The target is a CS domain-containing protein from Bilateria.

Target sequence: YIMSSNFDEKSGTVDCKTVWGLWYQTAEEIVVEVQVPEGTRGKEVSVKISHNHVSCKLKDKVYFDGDLFEFVDTEESVWSLEDRKLVRILLAKAKKTNGTCWKSLFLDGSCAPDEWTFDQMQRKFTLEKYQVQNPGFDFSSASISGNYENGG

Starting minibinder sequence: QEELEDFEDLLEEIYAGGIEVFNLQWGGKQVVISPEKKGFKLEGYSEEDRIEYKQFLKAYRLLKRLIRRRKRRQ

Structure prediction before any mutation:
């Protein structure tokens, strides 16, 4: 990471490692990283995101295809193929202010962190959740720009 | 205005990183941004689809999150 300042940036994420890569979370997002063969093209990768489901496939290989632990906002979710070897999926948690720290990526418990990792995730989530509830704040700017009906 | 300058910087980072972005909502449509030799390819967007300021801000925010997550991996 390039930004080394700000609070505790270099300890940044608490990763849950999986056989295909890793995932981690913030108060607002789930980030999933999938290692794919070097030289993979984006059109060869199939990522499907719905409010309660995500899949990632490459040709005949299924990395995952399951129901998410909680709901996500598909319009606020995005994915990318980076450096021809990394699929990154950003899933926007549907509940920004009252959401939970996900105990698992999938509803059936697959790809769940071990106890220590989840405890670390929970600690980071609690700090970030407080900041989201008391923002100074990118969401406030976006919401204001999208709707001024109350003011006019 | 400040957002427009920051948006250009985000696009430069996407270009430099060889990043393909998928499932981006832009102008009410799903858009794919792909780097090419001469810039970017925007699929799902046409010249007749004007981008309103609020739609620009939404795309800007999504790209900013994507780039910020990438930098945290460095």
């Amino acid at each position: 990471y390039i930004m080394s300042s700000n609070f505790d940036e270099k300890s940044g994420t608490v990763d849950c490692k999986t056989v295909w890569g890793l995932w981690y979370q913030t108060a607002e997002e789930i980030v999933v990283e999938v290692q794919v063969p070097e030289g993979t093209r984006g059109k060869e990768v199939s990522v499907k995101i719905s409010h309660n489901h995500v899949s990632c496939k490459l040709k005949d290989k299924v990395y995952f295809d399951g129901d998410l632990f909680e709901f996500v906002d598909t319009e606020e979710s995005v994915w990318s193929l980076e450096d021809r070897k990394l699929v990154r999926i950003l899933l926007a948690k549907a509940k920004k202010t009252n959401g939970t720290c996900w105990k698992s990526l999938f509803l059936d418990g697959s790809c769940a962190p071990d106890e220590w990792t989840f405890d670390q995730m929970q600690r980071k989530f609690t700090l970030e959740k407080y900041q989201v509830q008391n923002p100074g704040f990118d969401f406030s700017s976006a919401s204001i720009s999208g709707n001024y009906e109350n003011g006019g | 205005q400040e957002e427009l300058e920051d948006f250009e910087d985000l696009l430069e980072e996407i270009y430099a990183g060889g990043i393909e972005v998928f499932n981006l909502q832009w102008g009410g449509k799903q858009v794919v941004i792909s780097p090419e030799k001469k810039g970017f390819k925007l699929e799902g967007y046409s010249e007749e689809d004007r981008i309103e300021y609020k739609q620009f801000l939404k795309a800007y925010r999504l790209l900013k999150r994507l780039i910020r997550r990438r930098k945290r991996r460095q």

All structures and binding effects described here are computer predictions, not measurements.

## Variant 1: R65L

Arg65, in the binder's second helix, forms a salt bridge with the target's Glu29. What happens when leucine replaces it?

Prediction: The variant is expected to be a weaker binder than the starting design, which remains the incumbent. It can no longer be placed reliably on the target. Leucine cannot pair with a carboxylate, so the lost bridge is a plausible cause.

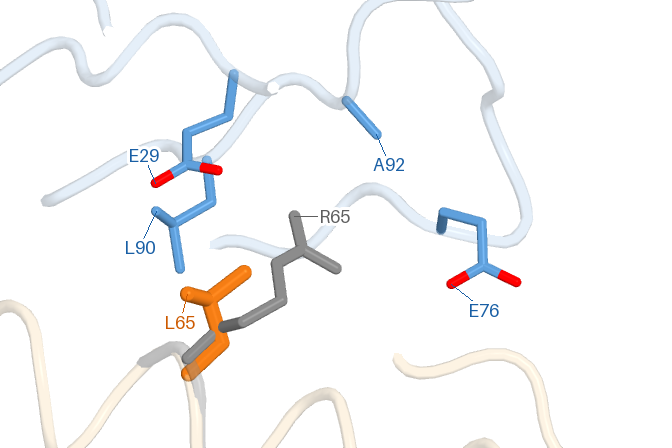
R65L near target Glu29 and Glu76, with the old side chain gray, the new one orange and target residues blue. Throughout, dashed lines are the polar contacts of just the one model drawn; the text counts only contacts that most of the models share.

## Variant 2: N23G

Asn23, in the binder's first strand, hydrogen-bonds to the backbone of target Ser77. How does glycine fare here?

Prediction: A much stronger binder is expected, and N23G becomes the incumbent. Gly23 makes a backbone-to-backbone hydrogen bond with target Trp79, while binder Val21 gains contact with target Gly42 and Trp79. Removing the side chain probably lets the binder's strand settle more closely against the target's.

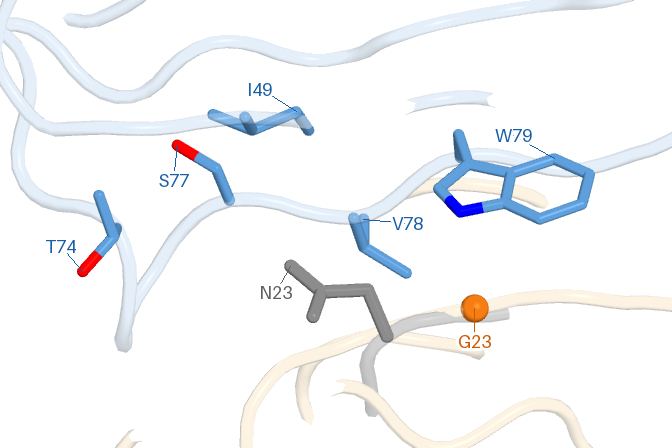
N23G with target Ser77, Val78 and Trp79.

## Variant 3: E20D/R72E

Binder Glu20, in the first strand, forms a salt bridge with target Arg41 and hydrogen-bonds to the backbones of Gly42 and Leu81. Arg72, in the second helix, only grazes target Lys10 and Ser11. What follows from shortening one and reversing the other's charge?

Prediction: This variant is expected to be a stronger binder, and both substitutions join N23G in the incumbent. Asp20 keeps the Leu81 bond but switches its salt bridge to target Arg84, also bonding to the backbones of Asp83 and Arg84. Glu72 stays peripheral. The shorter acid may suit this target loop, though neither substitution is tested alone.

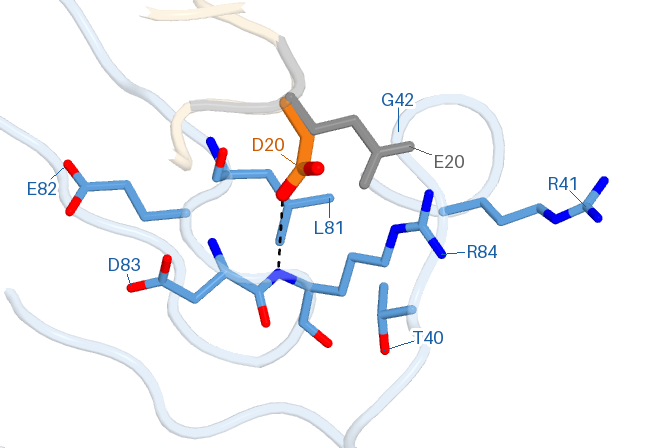
E20D with target Arg41, Leu81, Asp83 and Arg84.

## Variant 4: L66I/R73Y

In the binder's second helix, Leu66 rests against target Val78, Trp79, Ser80 and Leu90. Arg73 forms salt bridges with target Asp15 and Glu33, bonds to Thr13 and touches Tyr24. How do isoleucine and tyrosine compare?

Prediction: The pair is expected to make a weaker binder than the incumbent. Ile66 reaches only Val78 and Ser80, and Tyr73 lies against Thr13 and Tyr24 without the salt bridges. Poorer packing, lost charge pairing or both could be responsible.

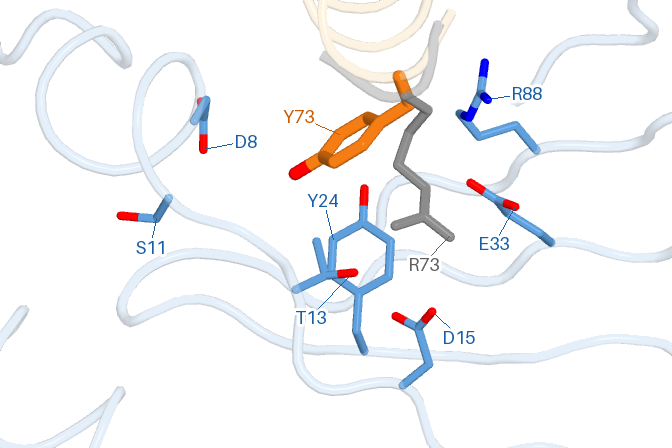
R73Y with target Thr13, Asp15, Tyr24 and Glu33.

## Variant 5: F22Y/R73N

Phe22, in the binder's first strand, lies against target Ser80, and binder Arg73 pairs with target Asp15 and Glu33. What if the ring gains a hydroxyl and the arginine becomes asparagine?

Prediction: A much weaker binder is expected, so the incumbent stays. Tyr22 still meets Ser80, while Asn73 hydrogen-bonds to target Tyr24 and Glu33. A neutral amide may be a poor replacement for the salt bridges, but the added hydroxyl could also contribute.

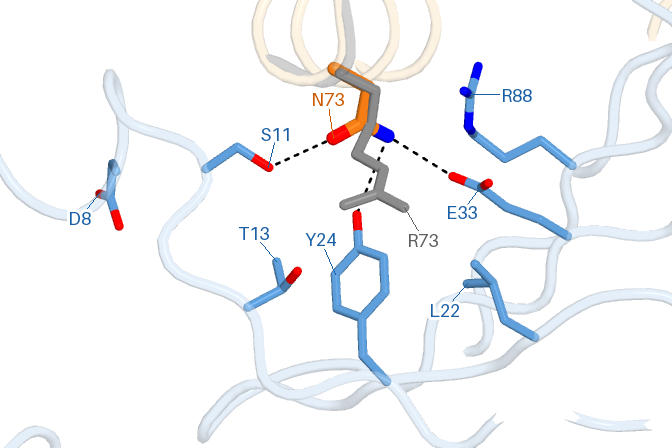
R73N with target Thr13, Tyr24 and Glu33.

## Variant 6: G18N/Q25H

The binder's loop residue Gly18 shares a backbone hydrogen bond with target Asp83, and its strand residue Gln25 bonds to the backbone of target Ile49. What do asparagine and histidine do here?

Prediction: The incumbent holds, as this variant is expected to be a weaker binder. Both bonds survive, and His25 adds contact with target Ile49, Thr74 and Glu75. Elsewhere, binder Asp20 and Arg65 lose their bonds to the backbones of target Asp83 and Glu76, respectively. With gains and losses mixed, the contacts offer no clear explanation.

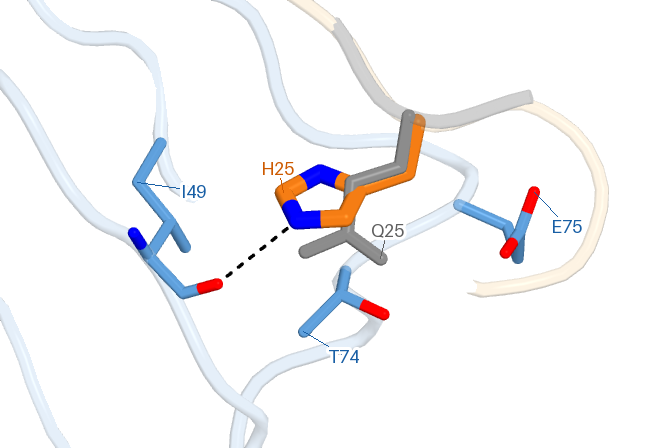
Q25H with target Ile49, Thr74 and Glu75.

## Variant 7: L66F

Binder Leu66 sits against target Val78, Trp79, Ser80 and Leu90. What is the effect of a larger, aromatic side chain?

Prediction: L66F is expected to be a much weaker binder and is set aside. Phe66 touches target Arg88 and Leu90 but leaves the other partners, and binder Lys58 and Arg61 lose their salt bridges to target Glu75 and Glu76. The ring probably fits this patch poorly and shifts the helix.

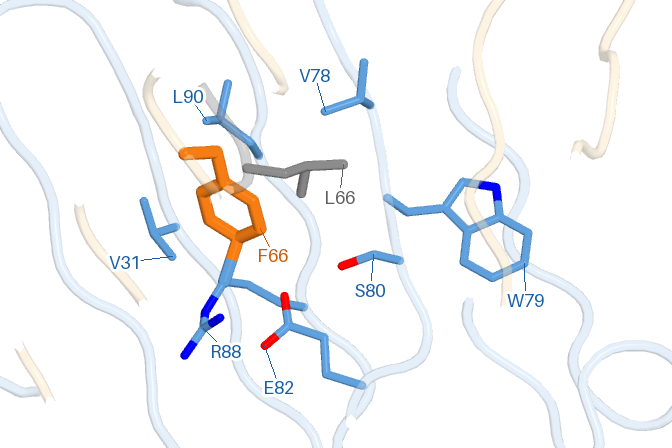
L66F with target Val78, Trp79, Ser80, Arg88 and Leu90.

## Variant 8: F22L/R70F

Binder Phe22 contacts target Ser80, while Arg70, in the second helix, forms salt bridges with target Glu82 and Asp83. How do leucine and phenylalanine perform in their places?

Prediction: Together they are expected to give a much weaker binder, leaving the incumbent unchanged. Leu22 only brushes target Trp79 and Ser80, and Phe70 touches Glu82 but cannot pair with its charge. The strand's reduced packing and the lost bridges may both matter.

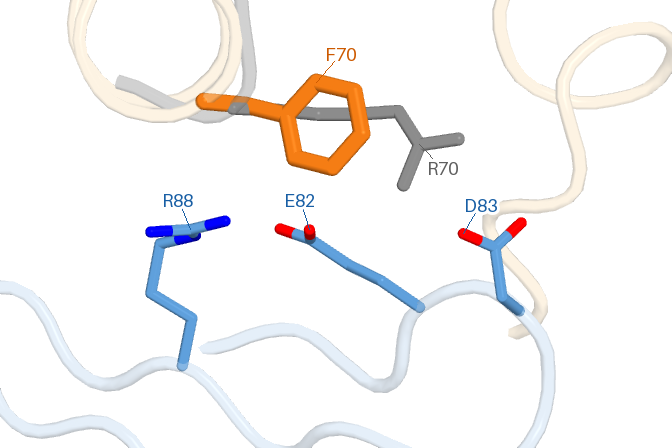
R70F with target Glu82, Asp83 and Arg88.

## Variant 9: G18P

Gly18, in the loop before the binder's first strand, bonds to the backbone of target Asp83. What does a rigid proline change?

Prediction: The expected result is a weaker binder, and glycine is kept. The backbone bond persists, but nearby binder Asp20 loses its salt bridge with target Arg84. The loop may need glycine's flexibility to position Asp20, which would also fit the disturbance of Asp20 in G18N/Q25H.

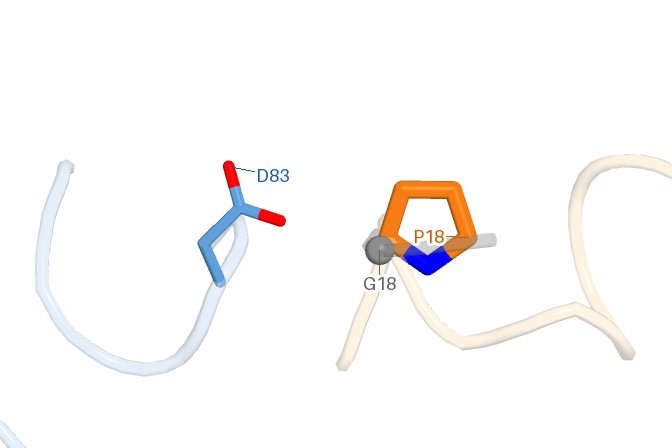
G18P beside target Asp83.

## Variant 10: K58E/R70G

Lys58, in the binder's second helix, forms a salt bridge with target Glu75 and bonds to its backbone. Binder Arg70 pairs with target Glu82 and Asp83. What happens with glutamate and glycine instead?

Prediction: This variant is expected to be a weaker binder and is not carried forward. Glu58 finds no lasting partner, and Gly70 merely skims target Arg88. Both substitutions remove positive charge facing target acids, and glycine may also loosen the helix, but their shares cannot be separated.

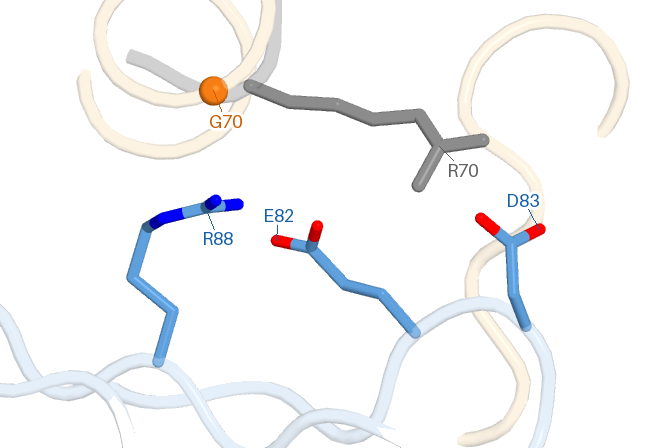
R70G with target Glu82, Asp83 and Arg88.

## Variant 11: L24D/G27S

Leu24, in the binder's first strand, lightly touches target Ser77 and Val78. The backbone of Gly27, in the following loop, hydrogen-bonds to target Glu75. How do aspartate and serine fare?

Prediction: A much weaker binder is expected, with no dependable placement on the target, and the incumbent stands. Aspartate may be unwelcome near Val78 and the target's acids, or the turn may require glycine. Without a reliable structure, both ideas are tentative.

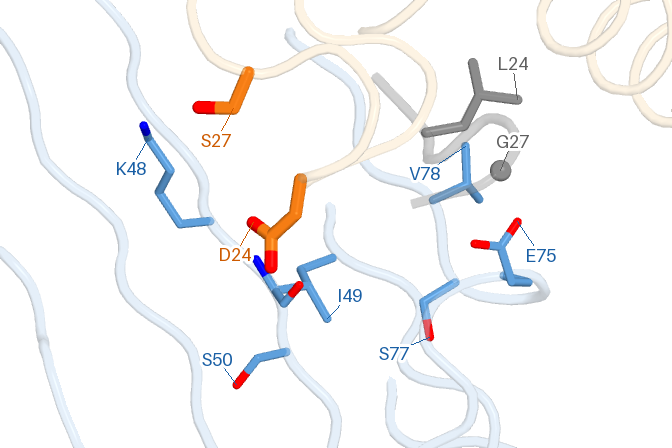
L24D/G27S laid onto the incumbent's pose, with target Glu75, Ser77 and Val78.

## Variant 12: G18N/F22S

Binder Gly18 bonds to the backbone of target Asp83, and binder Phe22 rests on target Ser80. What comes of placing asparagine and serine at these sites?

Prediction: The variant is expected to be a much weaker binder and is dropped. Its position on the target is uncertain. G18N retains a defined pose when paired with Q25H, so suspicion falls on losing the Phe22 ring, although F22S is not tested alone.

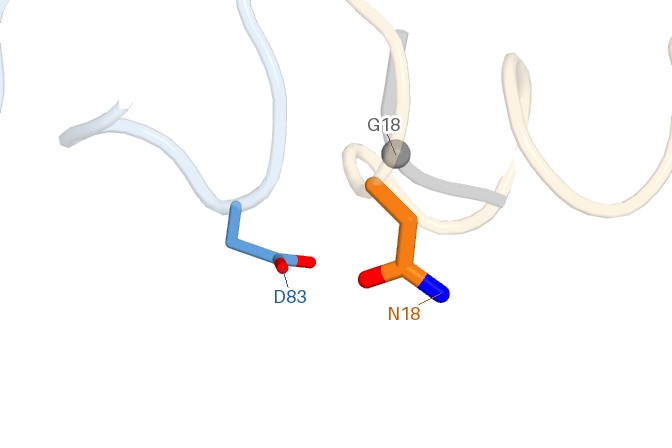
G18N beside target Asp83.

## Variant 13: K58I

Binder Lys58 engages target Glu75 through packing, a salt bridge and a hydrogen bond. How does isoleucine compare?

Prediction: K58I is expected to make a weaker binder, so lysine stays. Ile58 hardly reaches Glu75. Since Glu58 also fails to engage it, this site appears to favor a long, positively charged side chain.

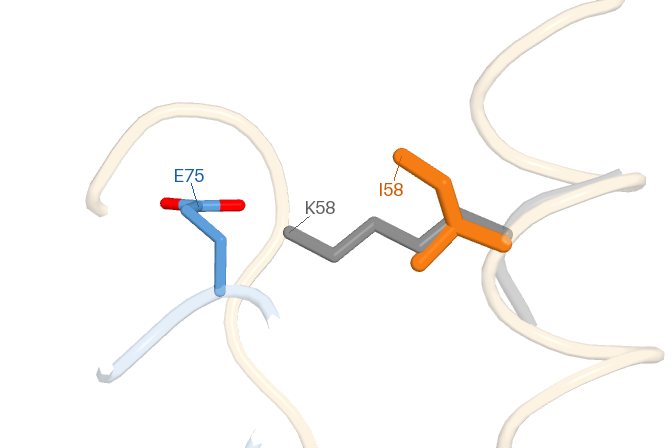
K58I beside target Glu75.

## Variant 14: I19Y

Ile19, in the loop leading into the binder's first strand, contacts target Glu82. What does tyrosine do there?

Prediction: A weaker binder is expected, and the incumbent is retained. Tyr19 touches target Ser80 as well as Glu82, but binder Asp20 loses its bonds to the backbones of target Asp83 and Arg84. The bulky ring may gain its contact at its neighbor's expense.

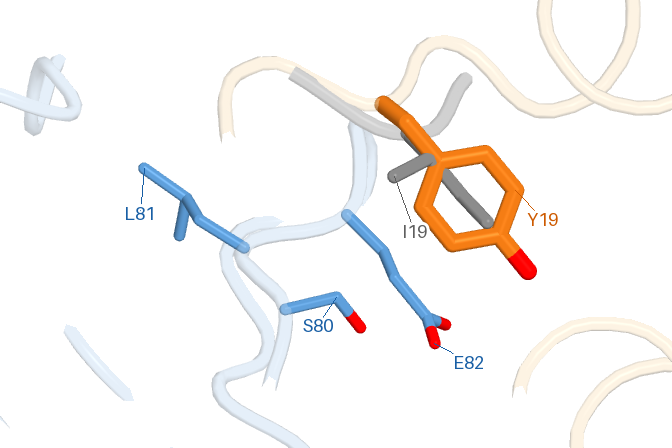
I19Y with target Ser80, Leu81 and Glu82.

## Variant 15: R69K

Arg69, in the binder's second helix, forms a salt bridge with target Glu29 and lies against Leu90. What is the effect of lysine?

Prediction: The variant is expected to bind about as well as the incumbent, which keeps its place. Lys69 preserves the bridge and touches target Val31, Arg88 and Leu90. A positive charge on a long, flexible chain seems sufficient here.

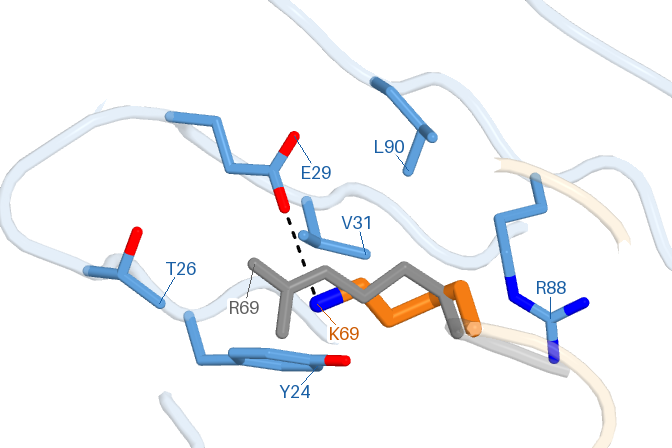
R69K with target Glu29, Val31, Arg88 and Leu90.

## Variant 16: L66A

Binder Leu66 covers target Val78, Trp79, Ser80 and Leu90. What happens when it is trimmed to alanine?

Prediction: L66A is expected to be a much weaker binder and is not kept. Ala66 scarcely meets Val78 and Leu90, and binder Asp20 loses its salt bridge with target Arg84. Alongside the phenylalanine and isoleucine variants, this suggests that the patch needs leucine's size and shape.

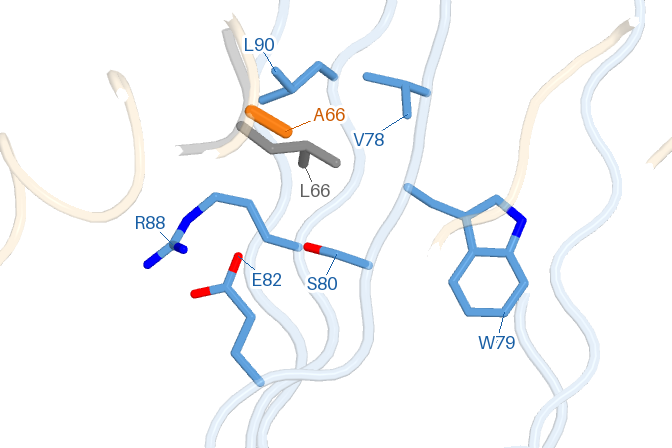
L66A with target Val78, Trp79, Ser80 and Leu90.

## What this target wants

The best design overall is variant 3, carrying E20D/N23G/R72E. It is expected to be a much stronger binder than the starting design, and its interface is modelled with confidence.

Final sequence: QEELEDFEDLLEEIYAGGIDVFGLQWGGKQVVISPEKKGFKLEGYSEEDRIEYKQFLKAYRLLKRLIRRRKERQ

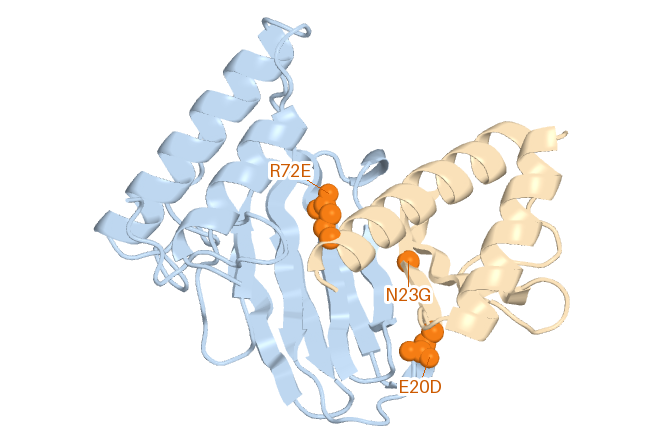
The final complex, with the target pale blue, the binder pale orange and side chains that differ from the start as orange spheres.

The predictions favor a binder strand paired closely with the target's Trp79 to Leu81 stretch, with glycine at binder position 23. They also favor Asp20, which faces target Arg84, though it is tested only together with R72E. Gly18 and Ile19 appear to keep that aspartate in position. Phe22, Leu24 and Gly27 are best retained, although the evidence comes only from double substitutions.

On the helix, the predictions favor leucine at position 66, against target Val78 and Leu90, surrounded by long, positive side chains. Binder Lys58 meets target Glu75, Arg65 and either arginine or lysine at 69 meet Glu29, Arg70 meets Glu82 and Asp83, and Arg73 meets Asp15 and Glu33. Support for Arg70 and Arg73 again rests on double substitutions.

The changes to avoid are removing those positive charges, enlarging or shrinking Leu66, and stiffening or crowding the loop before Asp20.